A phenylalanine stands out from one helix of the target, a tetratricopeptide repeat protein from Herbaspirillum, with nonpolar side chains and a few basic ones around it. The binder is a helical miniprotein of 70 residues. Every structure and outcome here is a computed prediction, and none comes from an assay.

The target sequence is: MTPIHFGIRQFISSTFKTVTRVYRSRLQPKAQGINEPADIIEGKSVIDLSVTPLHGVENGEGMMENRTAEQWHNFALYLINQNDFENACQAFSCAISLAPSSHIYQNNYGQALDEIKKYEQALAAFDRSISLCPNYFHPWNNKAMTLVRMGRLSEAIRVYQKMADWDW

The starting binder is: MTLEERKEFVAAFLAANLGPLIYSKGEKDDPQVIEIKRKLAEHREQVKNAKSDEEVERLTDAMEDYIDSL

Backbone model:
Amino acid sequence: MTPIHFGIRQFISSTFKTVTRVYRSRLQPKAQGINEPADIIEGKSVIDLSVTPLHGVENGEGMMENRTAEQWHNFALYLINQNDFENACQAFSCAISLAPSSHIYQNNYGQALDEIKKYEQALAAFDRSISLCPNYFHPWNNKAMTLVRMGRLSEAIRVYQKMADWDW
Amino acid sequence: MTLEERKEFVAAFLAANLGPLIYSKGEKDDPQVIEIKRKLAEHREQVKNAKSDEEVERLTDAMEDYIDSL
């Protein structure tokens, strides 16, 4: 539980000043441990991943069909770091198609959707993450903040109240 | 966001974010857990009576300082 403790002050202060602000700081921890994204996909145009999910060093090599869910997820995190949230969403979708029970991928997908203001889809992704792992804290908080950005404050409060009652 | 909405959000936010931390230490009857819950209830009452956004923020900063001192 220790990571939540270290972040509480910063998180609370950020929320008070800008309750409608973006959750970029919460996406950054997902970038840790990522292999250098440029090394994996360097030199490739960021393209429509729904058509050809793998290019560059992955350009047309059979690696596309062998790319793991984790490789797709790391590519999505790289795209997040490049502020390419639209293509990040597509890469997360690929990761999810290969590992549909990953609560982490669902949460990160929801955060990317929130960044491109697809709020209802973000809420659905957070709900799937919660369903897969109710003890995973991040999607609960992310759902509440997305609701705030949508102007649905009463619903956000109810999410936080349910979190407060949850047996962690 | 109105002042009253901010108060309700802050109260719910802190309860949600500190609850998992507190219960990860294990026991509901642990004296430390009881004291932390008492401080949360005290903070909730102070926020309820606050008259400005600045006061709510200051009260919450003080609560965060308390948590960091543990």
């Amino acid at each position: 539980m220790t990571p939540i403790h270290f972040g509480i002050r910063q998180f609370i202060s950020s929320t008070f000043k800008t309750v409608t602000r973006v959750y970029r700081s919460r996406l950054q921890p997902k970038a840790q441990g990522i292999n250098e994204p440029a090394d994996i996909i360097e030199g490739k145009s960021v393209i429509d991943l729904s058509v050809t999910p793998l290019h560059g060093v992955e350009n047309g090599e059979g690696m596309m069909e062998n790319r793991t869910a984790e490789q797709w997820h790391n590519f999505a995190l790289y795209l997040i770091n490049q502020n390419d949230f639209e293509n990040a969403c597509q890469a997360f979708s690929c990761a999810i198609s290969l590992a549909p029970s990953s609560h982490i991928y669902q949460n990160n997908y929801g955060q990317a959707l929130d960044e491109i203001k697809k709020y209802e889809q973000a809420l659905a992704a957070f709900d799937r993450s919660i369903s897969l792992c109710p003890n995973y804290f991040h999607p609960w908080n992310n759902k509440a903040m997305t609701l705030v950005r949508m102007g649905r404050l009463s619903e956000a409060i109810r999410v936080y109240q349910k979190m407060a009652d949850w047996d962690w | 966001m109105t002042l009253e909405e901010r108060k309700e959000f802050v109260a719910a936010f802190l309860a949600a974010n500190l609850g998992p931390l507190i219960y990860s230490k294990g026991e509901k009857d642990d004296p430390q857990v009881i004291e932390i819950k008492r401080k949360l209830a005290e903070h909730r009452e102070q926020v309820k009576n606050a008259k400005s956004d600045e006061e709510v923020e200051r009260l919450t900063d003080a609560m965060e300082d308390y948590i960091d001192s543990l």

That phenylalanine is the target's F16, and the binder initially meets it with V10 from helix 1 and T60 from helix 3. The binder's F9 and F13 lie on nearby nonpolar surface, and its D68 pairs with the target's R9. Each design edits the template, meaning the best binder so far, and is compared with it.

The first design changes R to F at position 6 and V to I at position 10, and the calculation favors it. Binder R6 had no lasting contact, whereas the ring lies against the target's V19, T20 and Y23, plausibly burying nonpolar surface. Position 10 stays on the target's F16. The binder also resettles, its D53 gaining a hydrogen bond to the target's Y23. Both edits enter the template, with their shares of the gain unknown.

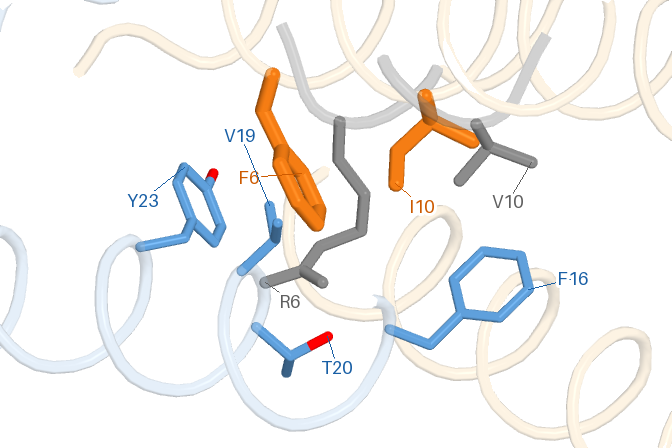
R to F at position 6 and V to I at position 10 beside target F16, V19, T20 and Y23, with old side chains gray, new ones orange and target residues blue. Here and below, any dashes link polar atoms that lie close in one sampled model; a bond that most other predictions lack is treated as absent in the text.

S to G at position 24 with E to L at position 64 is strongly disfavored. No reliable placement of the binder emerges, so any explanation rests on the template. There, binder S24 touches the target's H5, and E64 lies along S13, F16 and K17, forming a salt bridge with the lysine that leucine could not keep.

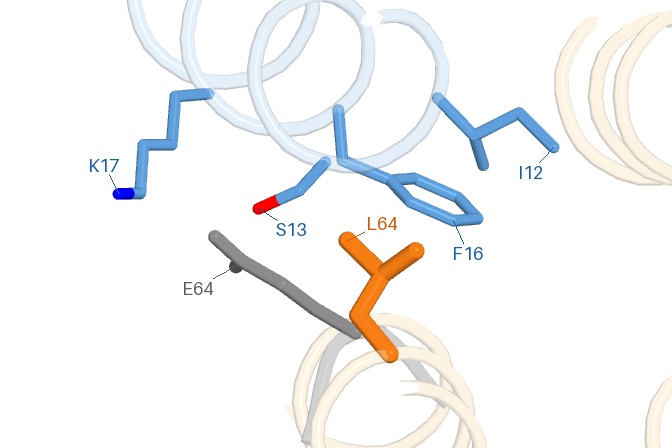
E to L at position 64, overlaid on the earlier pose, with target I12, S13, F16 and K17.

The next design combines F to H at positions 6 and 13 with D to N at position 53. The calculation strongly disfavors it and finds no trustworthy complex. Binder F6 covered the target's V19, T20 and Y23, while F13 lay among I12, T15, F16 and Y160. Polar histidines probably suit these surfaces poorly, though the edit at 53 also alters a hydrogen bond partner of the target's Y23.

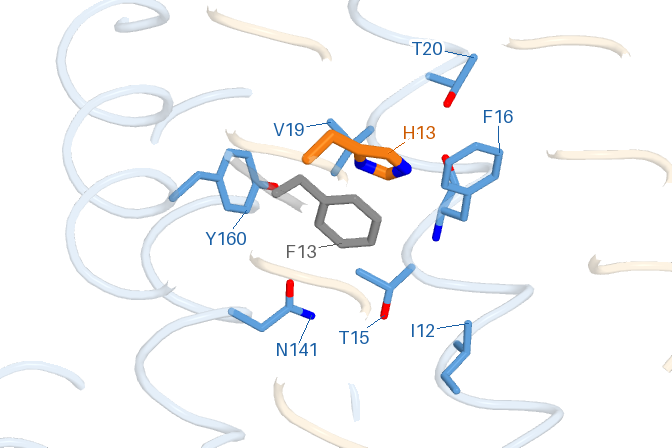
F to H at position 13 among target I12, T15, F16 and Y160.

F to V at position 13, S to N at position 24 and I to L at position 67 are together disfavored. Valine keeps the target's T15 and Y160 and meets V19, but loses I12 and F16, suggesting it is too short. Asparagine only grazes the target's I4, while leucine retains I12 and F16 and adds S13.

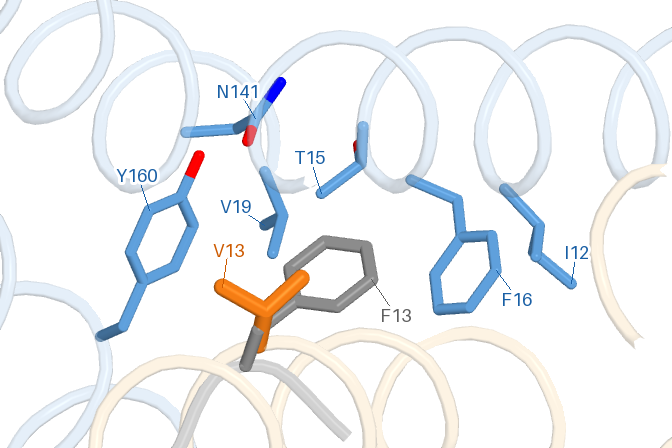
F to V at position 13 with target I12, T15, F16, V19 and Y160.

A to G at position 16, made alone, is strongly favored and passes into the template. The alanine rested on the target's Y160, M163 and A164, which glycine merely brushes. Meanwhile, binder A12 gains the target's I157 and binder P20 gains M163. Glycine usually costs helix stability, but removing the methyl group may let this helix seat more closely.

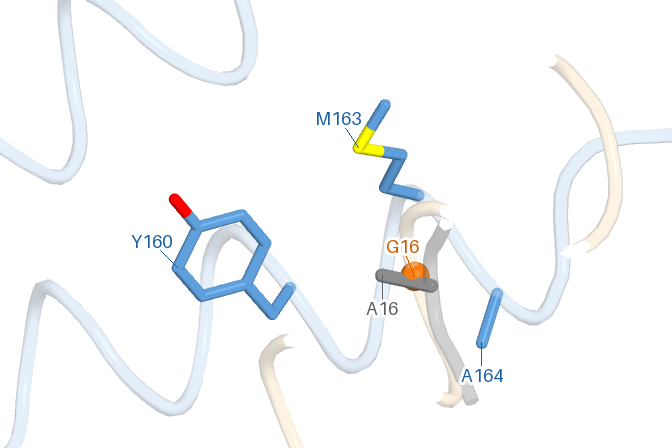
A to G at position 16 facing target Y160, M163 and A164.

The calculation strongly disfavors K to F at position 25, K to R at position 37 and E to D at position 57. The new ring skims the target's T2 and P3, position 37 remains without a stable partner, and the shorter acid keeps the salt bridge to the target's R24. These contacts do not explain the drop.

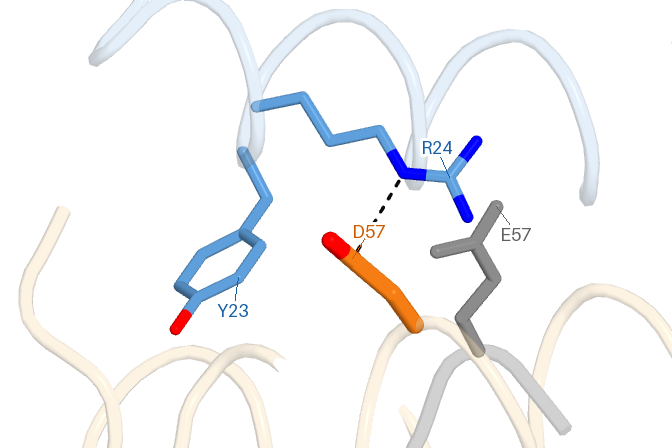
E to D at position 57 near target Y23 and R24.

F to L at position 9 with Y to A at position 23 is favored, and both are carried forward. Leucine keeps the target's V19, V148, L153 and Y160 while releasing I157, so this hollow does not seem to need a ring. Alanine largely gives up the tyrosine's contact with the target's W168, and binder A12 gains Y160. Either reduction in bulk might ease the fit.

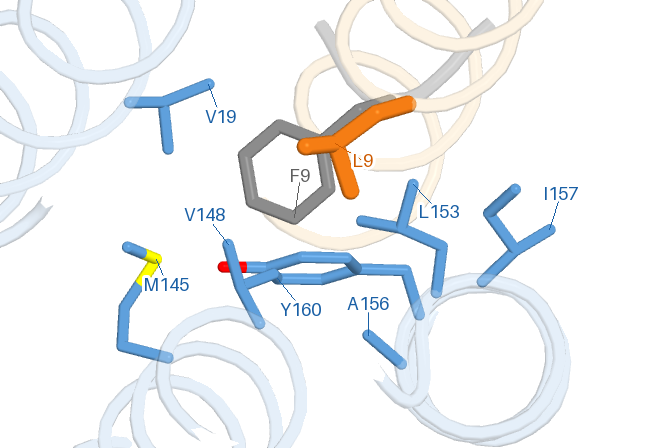
F to L at position 9 among target V19, V148, L153, I157 and Y160.

A lone edit, N to E at position 17, is strongly disfavored. The asparagine lay against the target's I12 and hydrogen bonded to N141. Glutamate loses that bond and makes only glancing contacts, including with the target's F11, F137 and Y160. A longer, charged side chain is probably hard to accommodate in such nonpolar surroundings.

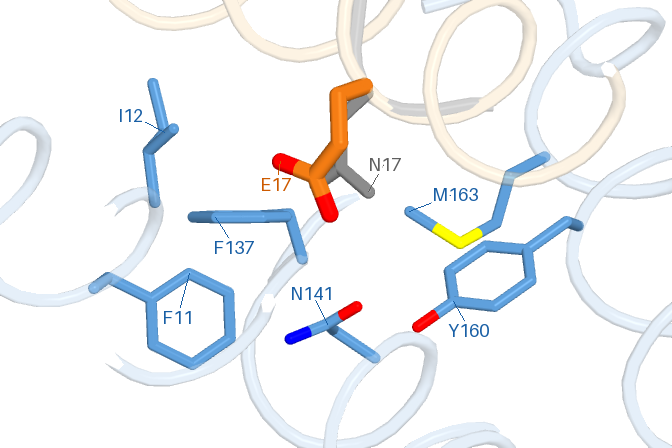
N to E at position 17 with target F11, I12, F137, N141, Y160 and M163.

F to W at position 6 with M to A at position 63 leaves the calculation essentially indifferent, and the template stays. Tryptophan covers the same target residues, V19, T20 and Y23, and alanine still reaches the target's F16. Both positions appear to allow some latitude in size.

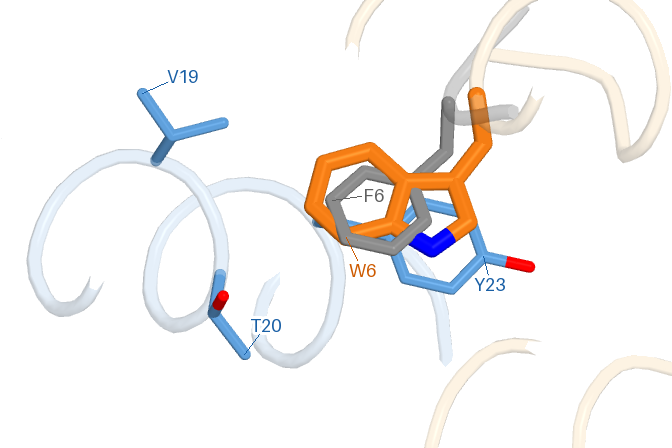
F to W at position 6 against target V19, T20 and Y23.

I to A at position 22, K to R at position 37 and L to F at position 40 are favored as a group and join the template. None of these positions holds a persistent contact with the target, before or after. Elsewhere, binder L14 gains the target's F16, L21 gains R9, and E57 gains a backbone hydrogen bond with R24. The effect may be indirect, through the packing of the binder's own helices.

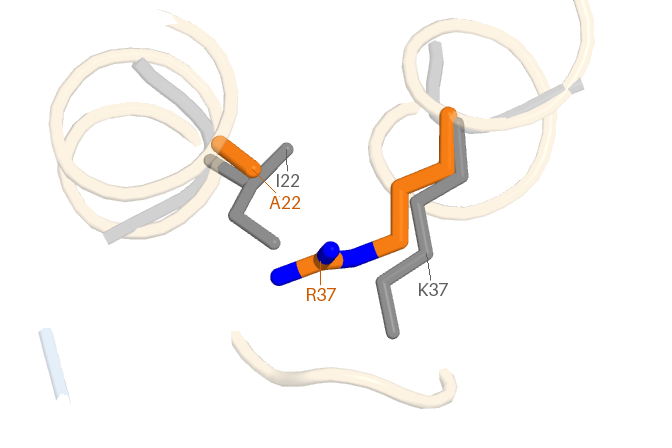
I to A at position 22 and K to R at position 37, with no target residue near enough to draw.

S to D at position 24 is neither favored nor disfavored, and is not retained. Aspartate rests more fully on the target's I8 than serine did, but an acid has little to offer a hydrocarbon side chain.

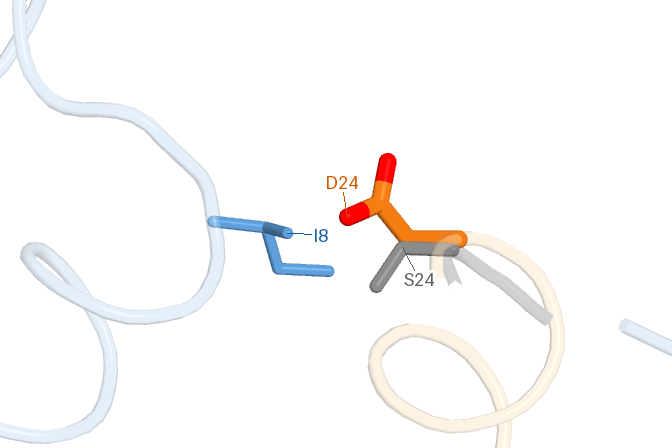
S to D at position 24 beside target I8.

Pairing N to M at position 17 with I to E at position 67 is strongly disfavored. Methionine touches the target's I12 and F137 but cannot reproduce the hydrogen bond to N141. Glutamate loses the isoleucine's contacts with the target's R9 and S13 and puts a charge beside F16. Either mismatch could be responsible.

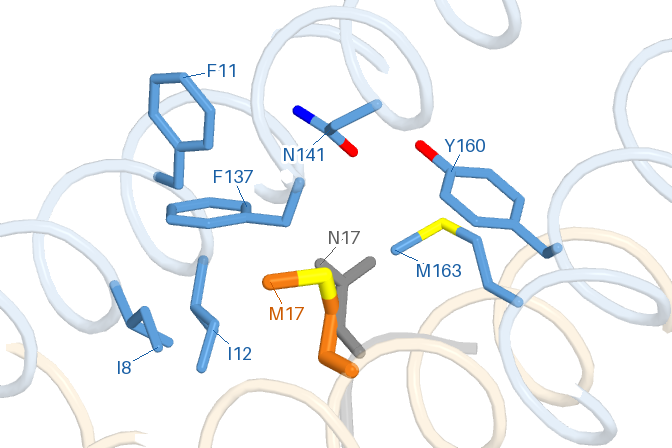
N to M at position 17 near target I12, F137 and N141.

Another design carries L to N at position 9, L to I at position 14 and E to D at position 57, and the calculation strongly disfavors it. Asparagine leaves the target's V19, V148, L153 and Y160 for I157, as might be expected of an amide in a greasy hollow. Position 14 loses the target's F16, and although D57 forms a salt bridge with the target's R24, binder D68 loses its bridge to R9.

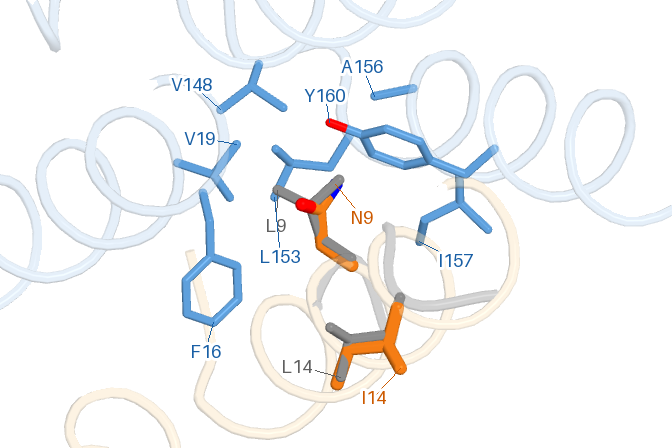
L to N at position 9 and L to I at position 14 with target F16, V19, V148, L153, I157 and Y160.

With L to F at position 3 and S to W at position 24, the calculation shows no real preference, so the template stands. Position 3 still only skirts the target's Y23. Tryptophan spreads over the target's I8 and R9, but binder E57 lets go of R24, which may offset the added contact.

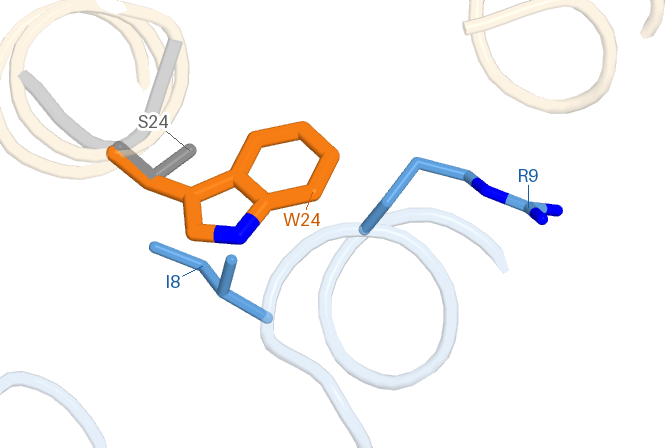
S to W at position 24 against target I8 and R9.

F to R at position 6, F to I at position 13 and P to F at position 20 are strongly disfavored. Arginine keeps only the target's Y23, and isoleucine, like valine earlier, loses I12 and F16. The ring at 20 trades the target's M163 for F11, and binder N17 loses its bond to N141. Lost nonpolar cover is a likely cause, though no edit is isolated.

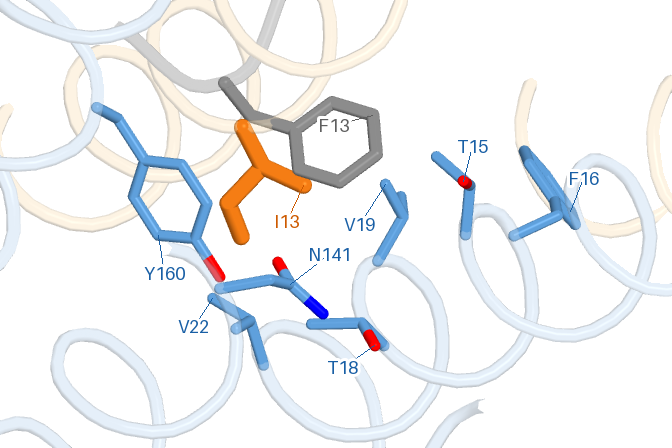
F to I at position 13 with target T15, F16, T18, V19 and Y160.

D to E at position 68 is about neutral in the calculation and is left out. Glutamate preserves the hydrogen bond to the target's S13 and the salt bridge to K17, while a backbone hydrogen bond replaces the bridge to R9. This polar edge seems to accept either acid.

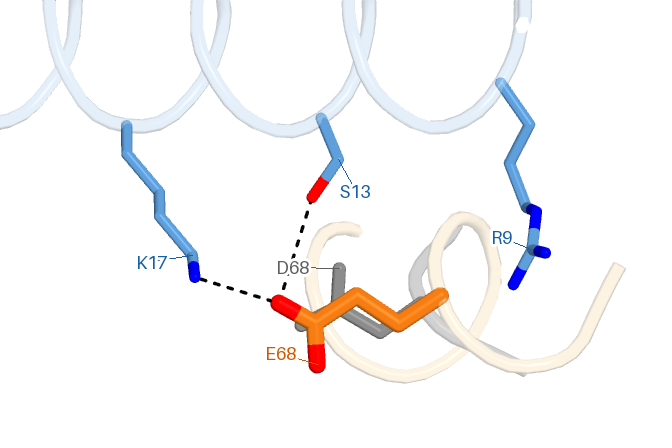
D to E at position 68 with target R9, S13 and K17.

E to L at position 64 with I to R at position 67 is strongly disfavored. Leucine keeps the target's F16 but forfeits K17, a hydrogen bond to T20 and a salt bridge to R24. Arginine bonds to the backbone of the target's R9 yet leaves S13 and F16. The binder moves, and its N17 parts from the target's N141. Both designs with leucine at 64 fare badly, which suggests a role for the acid without proving it.

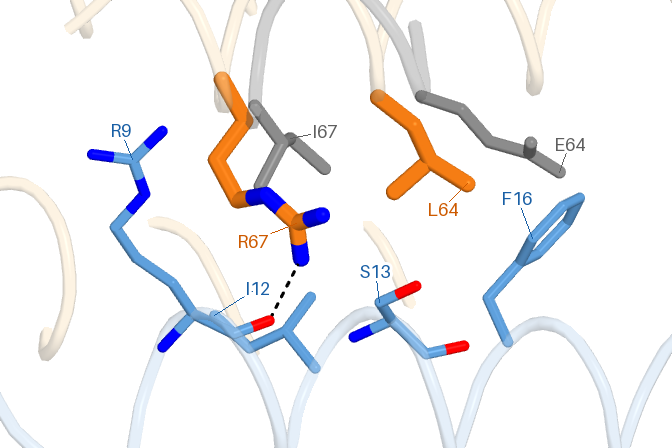
I to R at position 67 and E to L at position 64 with target R9, I12, S13 and F16, the old binder overlaid on the new pose.

The best design overall is therefore the template completed by the edits at 22, 37 and 40. It is strongly favored over the starting binder, and its interface is predicted with confidence.

Its sequence is: MTLEEFKELIAAFLAGNLGPLAASKGEKDDPQVIEIRRKFAEHREQVKNAKSDEEVERLTDAMEDYIDSL

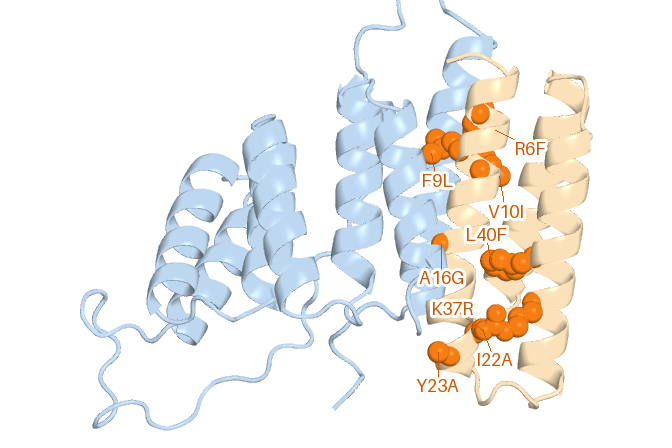
The whole final complex, with the target pale blue, the binder pale orange and side chains that differ from the start as orange spheres.

The predictions favor a binder that surrounds the target's F16 with nonpolar side chains, here at positions 10, 13, 14, 63 and 67. Along helix 1, they favor an aromatic ring at 6 against the target's V19, T20 and Y23, leucine at 9 toward V148 and L153, and phenylalanine at 13 spanning I12, F16 and Y160. The clearest preferences, each from a single edit, are glycine over alanine at 16 and asparagine over glutamate at 17, where the amide meets the target's N141. On helix 3, acids at 61, 64 and 68 complement the target's R24, K17 and R9, while position 24 in helix 1 tolerates varied side chains.

The edits to avoid, judging mostly from combined changes, are polar or charged residues at 6, 9, 13 and 67, smaller branched side chains at 13, loss of the amide at 17, and leucine in place of the acid at 64.